# Reading mutations in a nanobody against a histidine phosphatase family protein

The target is a histidine phosphatase family protein from Actinomycetes, and the sequence used here may represent one domain of it.

Target sequence: MVIRHAEKPEGKHDKPYGITADGEVDKESLTVTGWQRAGALAELFDPVQGQIRAGLRTPDRIYASTPDKATMGKEGSNSLRPVETVTPLAQKLGKPVDQSFGHGQEAALAKAVTAQHGTTLISWQHGRIPAIAEALGVVRPAVPRKWADNRFDEVWVFTREGNTWRFSQVPQLVLAGDVPAPIT

The site combines a helical surface, including Leu80, Val83, Glu84, Thr87, Ala90 and Gln91, with neighboring loops. One loop carries Thr66, Pro67 and Asp68, and another runs from Gly94 to Ser100. Nonpolar side chains sit among polar ones, and acidic residues outnumber basic ones.

Starting nanobody: EVQLLESGGGEVQPGGSLRLSCAASGFTFRSYFMSWYRQAPGKQREWVSTIELVGLANYAESVKGRFTISRDNAKNTLYLQMSSLRAEDTAVYYCAKNKKHFFSPDENDMDYWGQGTLVTVKP

Here is the predicted structure of the unmutated complex.
């Protein structure tokens, strides 16, 4: 399962601004709306009551893009948002967030994940999610060429079927304004 | 140059509390997992706790519920709040920087160490 990191500071104005888990202003962190989504994802992927939404599974492992641009070079990112997006869920599950891979390392990430059994959740930058999908190999139906810039509210699900992957989209529907439509 | 400087060690009675600090410099602190280890006299160094970037923590079974790891990324400082201290907690406590970007209690996955701070729990 692959998600985009939650809502970020927008545009040429820094408002709404990003906030750390400690309440400090930080452009590399989620907005308040982003933290609301991160909190809601803990319920979406590990519900206290009822069954998990059809098409989703509680993850056995969680990956997020590393915020270590200094080590990753020009392709890297200092954004904490991929990690922050999955931290409430990881805390609820008592599981670590694996940050061994970052922006530009999608092929290496895909290789590591596909060498494992069980269900993996990946939190990533939307511009590079299609590269993760490409690195899986043969995927059906065809994956959208890009993750739309205004969508934070979707889950891309890749299910291994022999030597190929089945692709599906499951809407999050956890915040007001979330839509059921898939990314096209 | 990476530096890790522990402080806050001392003597305490059983059931008492101490807070250890580790001042970090020479690397992007907020980008790394940080760990506490301890070494009792005549014993091997053992893992105590690890904290991830956004506050997710892991603990050795022997300290769960009594110790709390935390970090202040604005101050480049790692903390260990110790409570309900016992004689077996007497050790030199070390701050360590993880070289891996995933949780590991293996000390071979640490690349830099502090000098340590002594904690003594008197009988």
């Amino acid at each position: 399962m692959v998600i985009r990191h939650a809502e970020k500071p927008e545009g040429k104005h820094d408002k709404p601004y990003g906030i750390t888990a400690d309440g400090e202003v930080d452009k590399e962190s989620l907005t308040v709306t982003g933290w609301q989504r991160a909190g809601a994802l803990a319920e979406l992927f590990d519900p206290v009551q009822g069954q998990i939404r059809a098409g989703l599974r509680t993850p056995d492992r969680i990956y997020a893009s590393t915020p270590d641009k200094a080590t990753m070079g020009k392709e890297g990112s200092n954004s904490l948002r991929p990690v922050e997006t999955v931290t409430p869920l990881a805390q609820k599950l008592g599981k670590p967030v694996d940050q061994s891979f970052g922006h530009g390392q999608e092929a290496a990430l895909a290789k590591a994940v596909t060498a494992q059994h069980g269900t993996t959740l990946i939190s990533w930058q939307h511009g590079r999610i299609p590269a993760i999908a490409e690195a899986l190999g043969v995927v059906r139906p065809a994956v959208p060429r890009k993750w739309a810039d205004n969508r934070f509210d979707e889950v891309w699900v890749f299910t291994r079927e022999g030597n190929t992957w089945r692709f599906s989209q499951v809407p999050q529907l956890v915040l007001a304004g979330d839509v059921p439509a898939p990314i096209t | 140059e990476v530096q890790l400087l522990e402080s806050g060690g001392g003597e305490v009675q059983p059931g008492g509390s101490l807070r250890l600090s580790c001042a970090a410099s020479g690397f992007t602190f907020r980008s790394y997992f940080m760990s506490w280890y301890r070494q009792a006299p005549g014993k091997q160094r053992e893992w105590v706790s690890t904290i991830e970037l956004v506050g997710l923590a892991n603990y050795a079974e022997s300290v769960k519920g009594r110790f709390t790891i935390s970090r202040d990324n604005a101050k480049n400082t790692l903390y260990l709040q110790m409570s309900s201290l016992r004689a077996e907690d007497t050790a030199v406590y070390y701050c360590a920087k993880n070289k891996k970007h995933f949780f590991s209690p293996d000390e071979n996955d640490m690349d830099y160490w502090g000098q340590g701070t002594l904690v003594t729990v008197k009988p």

Numbering is sequential along each chain and follows no antibody scheme. CDR1, CDR2 and CDR3 are the nanobody's variable loops. All structures and outcomes here are computed predictions, and none has been measured. Each variant is built on and compared with the current lead, which is initially the starting design.

## Leucine 56 to aspartate

Changing binder leucine 56 to aspartate in CDR2 is predicted to destabilize the complex. A branched hydrocarbon gives way to a charged group that is costly to bury. Neither the starting design nor this variant can be placed reliably on the target, however, so no particular contact can be blamed.

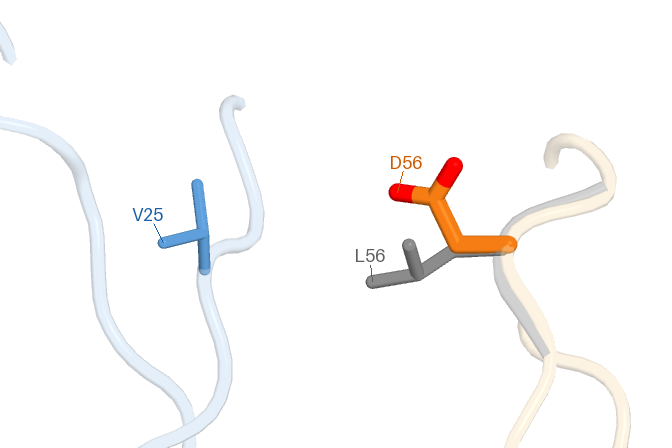
Leucine 56 to aspartate near target Val25, with the old binder laid onto the new pose, the old side chain in gray, the new one in orange and the target in blue. These views use one predicted model apiece and draw its polar contacts as dashes; the description keeps to bonds found in a majority of the models.

## Phenylalanine 33 to tyrosine

Predicted affinity is lower when CDR1 carries phenylalanine 33 to tyrosine. The mutation keeps the aromatic ring and adds a hydroxyl, which generally needs a hydrogen-bond partner if buried. The binding geometry remains uncertain, leaving the cause open.

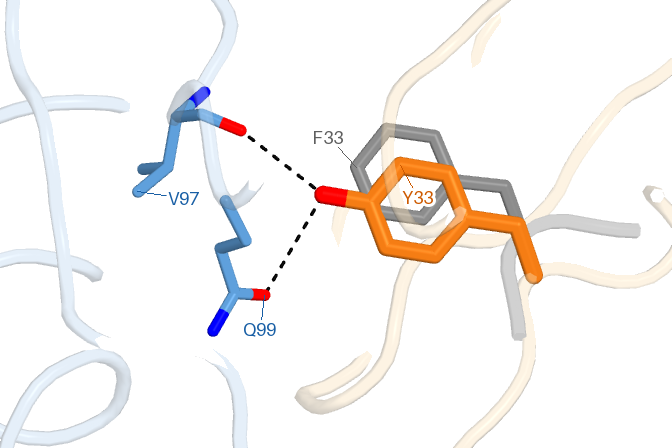
Phenylalanine 33 to tyrosine, with target Val97 and Gln99.

## Leucine 56 to histidine

Mutating binder leucine 56 to histidine is expected to reduce affinity. Again there is no dependable pose to inspect. Histidine and aspartate are both more polar than leucine, so their shared result suggests a preference for a nonpolar side chain here.

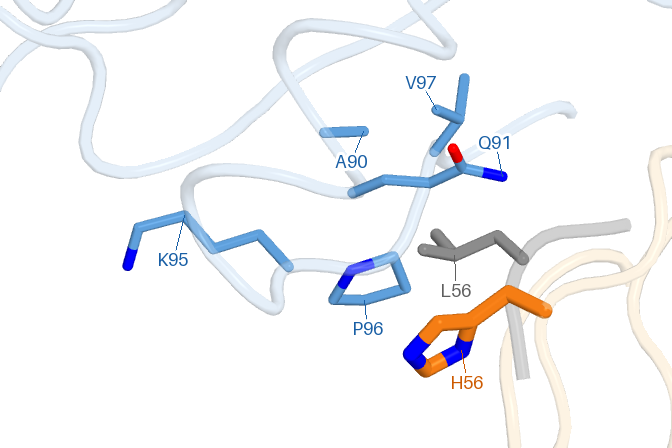
Leucine 56 to histidine among target Ala90, Gln91, Lys95, Pro96 and Val97.

## Arginine 30 to aspartate and glutamate 52 to valine

Together, arginine 30 to aspartate in CDR1 and glutamate 52 to valine in CDR2 lower predicted affinity. One reverses a charge and the other removes one. An aspartate could be unwelcome near an acidic surface, but the binder's orientation is unresolved and the two effects cannot be separated.

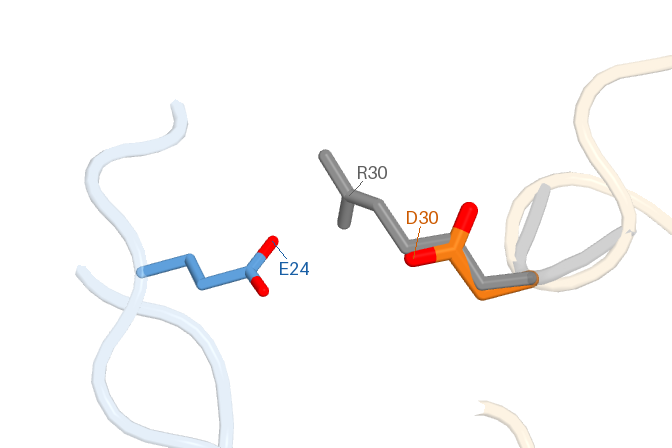
Arginine 30 to aspartate near target Glu24, with the old binder superimposed on the new pose.

## Arginine 30 to tyrosine and leucine 56 to glutamine

A binder combining arginine 30 to tyrosine with leucine 56 to glutamine is predicted to form a less stable complex. It also lacks a well-defined placement. The result fits a nonpolar preference at position 56, although losing Arg30 could equally be responsible.

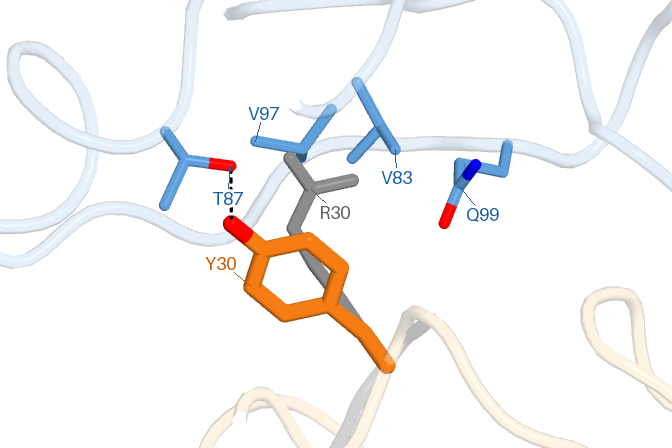
Arginine 30 to tyrosine with target Val83, Thr87, Val97 and Gln99, the old binder overlaid on the new pose.

## Phenylalanine 33 to isoleucine

The CDR1 mutation phenylalanine 33 to isoleucine is expected to reduce affinity. Isoleucine remains hydrophobic but replaces a flat ring with a branched chain. Since tyrosine also falls short, both shape and polarity may matter, though no trustworthy contacts are available to test this. The starting design is still the current lead.

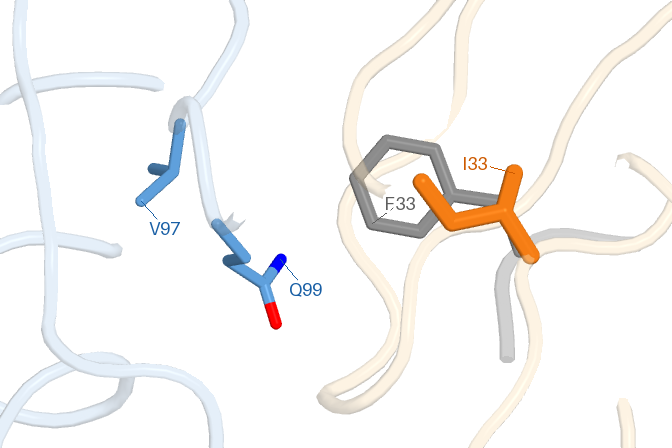
Phenylalanine 33 to isoleucine beside target Val97 and Gln99.

## Asparagine 58 to phenylalanine

In CDR2, asparagine 58 to phenylalanine is predicted to stabilize the complex greatly. With Asn58 the binder has no settled position, whereas now it adopts a clear pose in which Phe58 lies against target Lys95 and Pro96.

A proline ring and the hydrocarbon stem of a lysine both offer good surfaces for an aromatic side chain. Phenylalanine plausibly anchors the binder here in a way that small, polar asparagine cannot. This variant becomes the current lead.

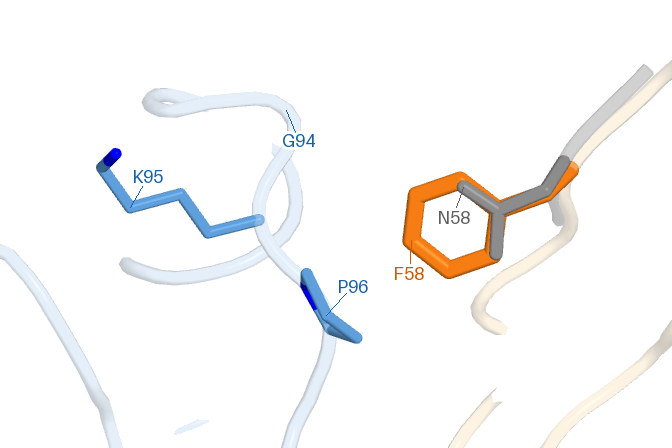
Asparagine 58 to phenylalanine beside target Gly94, Lys95 and Pro96.

## Phenylalanine 33 to asparagine and phenylalanine 103 to leucine

Predicted affinity is far lower with phenylalanine 33 to asparagine in CDR1 plus phenylalanine 103 to leucine in CDR3. In the current lead, binder Phe33 only grazes target Val97 and Gln99, while binder Phe103 rests on target Pro96. Without both rings, the model no longer places the binder convincingly.

Poorer packing around Pro96 is a reasonable explanation. Yet Phe33 is sensitive to substitution on its own, so the loss cannot be assigned to position 103 alone. Both phenylalanines stay.

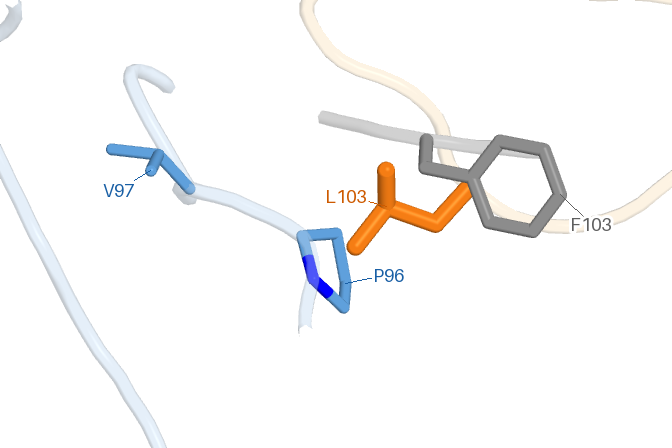
Phenylalanine 103 to leucine near target Pro96 and Val97, with the variant laid onto the earlier design's pose.

## Glutamate 52 to glutamine

Converting binder glutamate 52 to glutamine is expected to enhance affinity. Both residues contact target Pro96 and form a hydrogen bond with the backbone of Val97, so the contacts alone do not explain the gain.

Glutamine has nearly the same shape without the negative charge. It may be easier to bury, or better tolerated beside a target loop that contains Asp98. Gln52 joins Phe58 in the current lead.

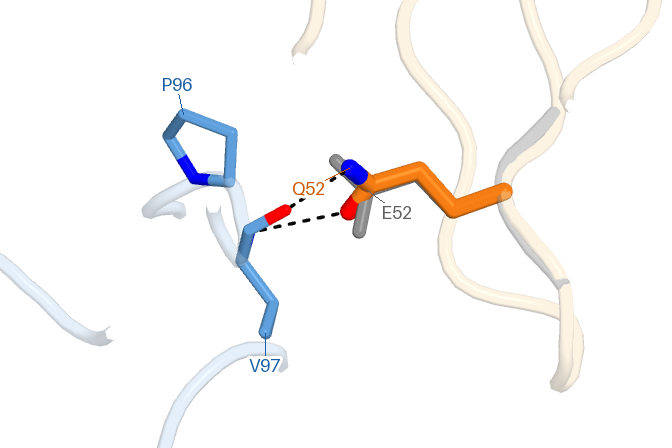
Glutamate 52 to glutamine, with target Pro96 and Val97.

## Valine 54 to alanine and phenylalanine 102 to tyrosine

With valine 54 to alanine in CDR2 and phenylalanine 102 to tyrosine in CDR3, predicted affinity is higher. Binder Val54 sits against target Val83 and Glu84, and Ala54 keeps those neighbors while also meeting Thr87. Either aromatic residue at binder position 102 leans on target Asp98.

Elsewhere, binder Arg30 gains contact with target Leu80, and the binder's framework Asp72 approaches target Glu24, a potentially repulsive pairing. The smaller alanine may let CDR2 settle closer to the helix, but neither mutation is tested alone. Both are carried forward.

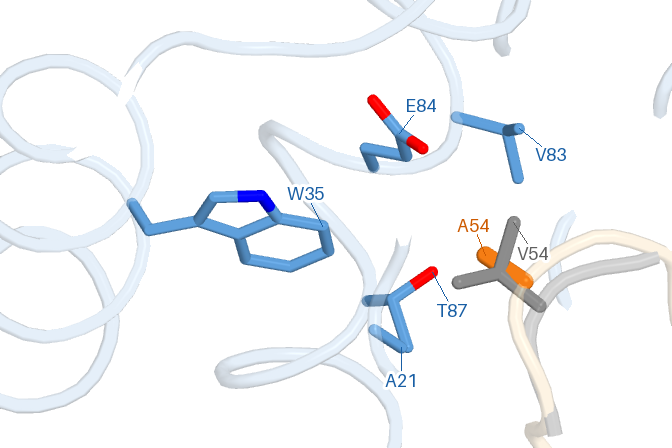
Valine 54 to alanine among target Ala21, Trp35, Val83, Glu84 and Thr87.

## Tyrosine 32 to lysine and leucine 53 to asparagine

Pairing tyrosine 32 to lysine in CDR1 with leucine 53 to asparagine in CDR2 leaves predicted affinity essentially unchanged. At binder position 32, a hydrogen bond to target Asp68 becomes a salt bridge. Binder Leu53 nestles among target Pro67, Leu80 and Gln99, whereas Asn53 keeps Leu80, loses Pro67 and hydrogen-bonds to Gln99.

Binder Ser31, Phe33 and His101 gain packing against target Pro67, Gln99 and Thr71, respectively, while binder Ala54 loses target Thr87. Gains and losses appear to cancel, perhaps partly because new polar contacts must pay for displacing water. Neither mutation is kept.

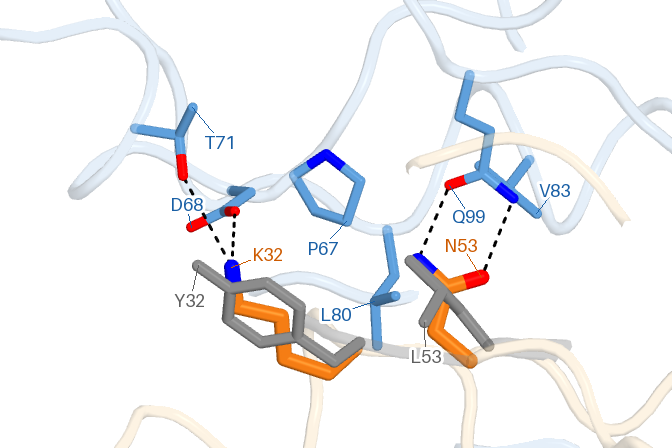
Leucine 53 to asparagine and tyrosine 32 to lysine, with target Pro67, Asp68, Thr71, Leu80, Val83 and Gln99.

## Glutamine 52 to lysine

Changing binder glutamine 52 to lysine is predicted to destabilize the complex severely. Gln52 hydrogen-bonds to the backbone of target Val97, while the lysine variant has no reliable pose. The advantage of glutamine over glutamate therefore does not extend to a positive charge. A neutral amide probably suits this backbone contact better than either charged group, and Gln52 remains.

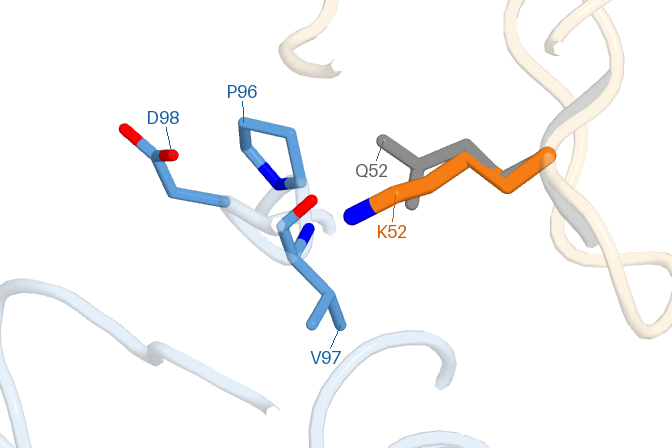
Glutamine 52 to lysine near target Pro96, Val97 and Asp98, with the variant superimposed on the earlier design's pose.

## Glutamine 52 to tyrosine

At the same position, glutamine 52 to tyrosine is expected to reduce affinity sharply. The defined pose, with its hydrogen bond to target Val97, again gives way to uncertainty. Tyrosine is neutral and can form hydrogen bonds, but its rigid ring is bulkier, suggesting that size and geometry matter alongside charge. The current lead stands.

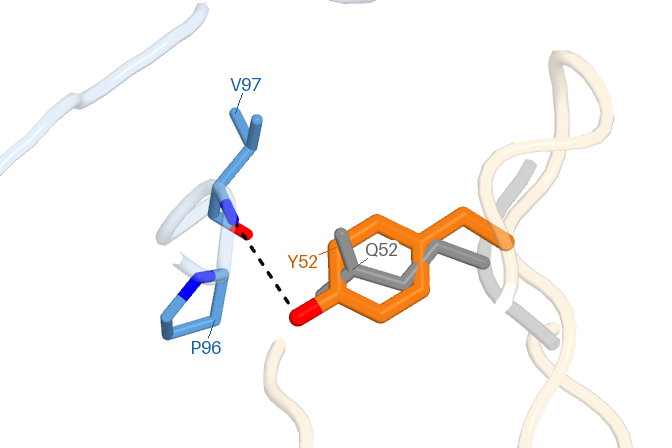
Glutamine 52 to tyrosine beside target Pro96 and Val97.

## Serine 31 to histidine

Serine 31 to histidine, in CDR1, makes little difference to predicted affinity. Binder Ser31 touches target Asp68. The larger His31 instead lies against target Pro67 and hydrogen-bonds to its backbone and to Asn78.

Meanwhile, binder His101 loses both its hydrogen bond and its packing with target Asp68. A gain in one loop seems to be offset in another, and Ser31 is retained.

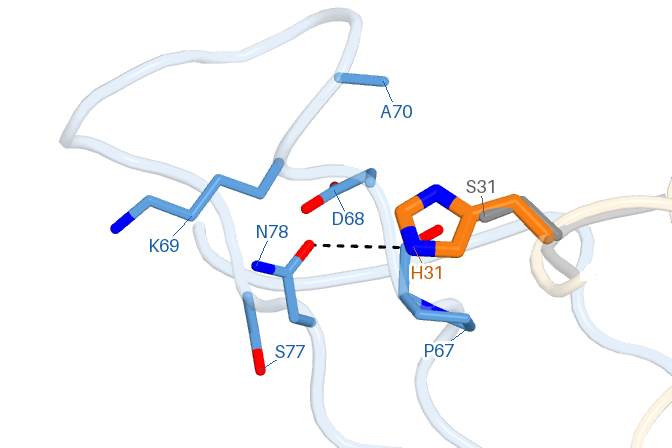
Serine 31 to histidine among target Pro67, Asp68, Lys69, Ala70, Ser77 and Asn78.

## Histidine 101 to asparagine and methionine 110 to proline

Two CDR3 mutations, histidine 101 to asparagine and methionine 110 to proline, together lower predicted affinity. Like His101, binder Asn101 contacts target Gln99 and shares a backbone-to-backbone hydrogen bond with it. However, it trades the packing and hydrogen bond with target Asp68 for a hydrogen bond to Thr66. Binder Leu56 and Phe103 also lose target Pro96, while binder Phe33 gains contact with Gln99.

These losses may explain the decline. Neither residue at position 110 contacts the target consistently, but proline restricts the backbone and could reshape CDR3, so either mutation may contribute. Neither is adopted.

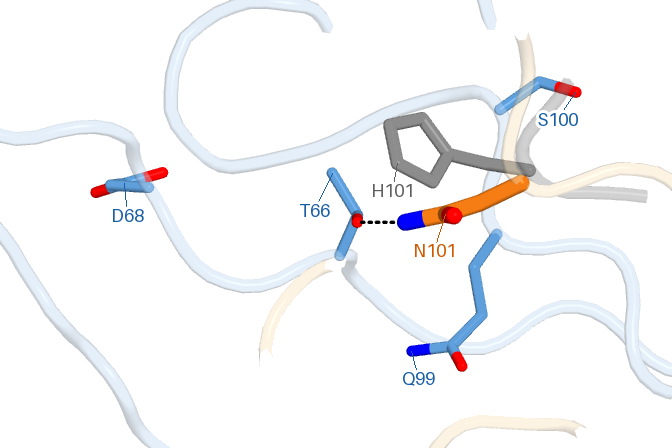
Histidine 101 to asparagine, with target Thr66, Asp68, Gln99 and Ser100.

## The resulting design

The best design overall carries glutamate 52 to glutamine, valine 54 to alanine, asparagine 58 to phenylalanine and phenylalanine 102 to tyrosine. Its predicted affinity is far higher than that of the starting design, and its interface is modelled with confidence.

Final sequence: EVQLLESGGGEVQPGGSLRLSCAASGFTFRSYFMSWYRQAPGKQREWVSTIQLAGLAFYAESVKGRFTISRDNAKNTLYLQMSSLRAEDTAVYYCAKNKKHYFSPDENDMDYWGQGTLVTVKP

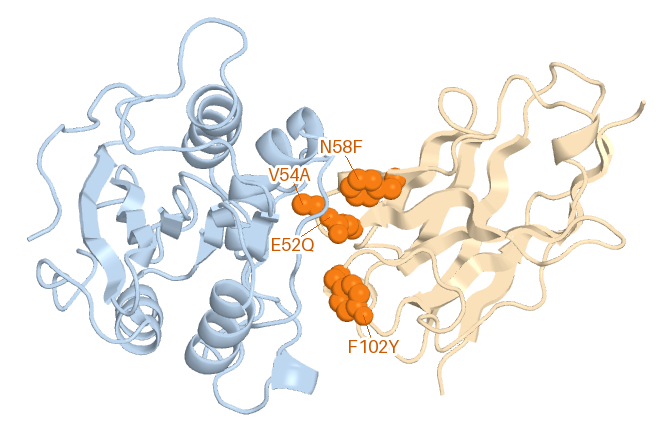
The whole final complex, with the target in pale blue, the binder in pale orange and side chains that differ from the start as orange spheres.

## What this target wants from a binder

The predictions favor nonpolar packing around target Pro96, supplied by binder Phe58, Leu56 and Phe103. The aromatic ring at position 58 has the strongest individual support. Beside this cluster, they favor a neutral amide at binder position 52, hydrogen-bonded to the backbone of target Val97.

Along the target helix, the preferred design places Arg30 and Leu53 against target Leu80, and a small Ala54 against target Val83, Glu84 and Thr87. Alanine's benefit is shown only together with Tyr102, which meets target Asp98. On the polar side, binder Tyr32 and His101 hydrogen-bond to target Asp68, and His101 also pairs with the backbone of target Gln99. Binder positions 31, 32 and 53 accept the polar alternatives tried, without a net predicted gain.

The predictions argue against charged or bulky residues at binder position 52, polar residues at 56, and replacing Phe33. Changes at 30, 101, 103 and 110 also warrant caution, although that evidence comes only from paired mutations.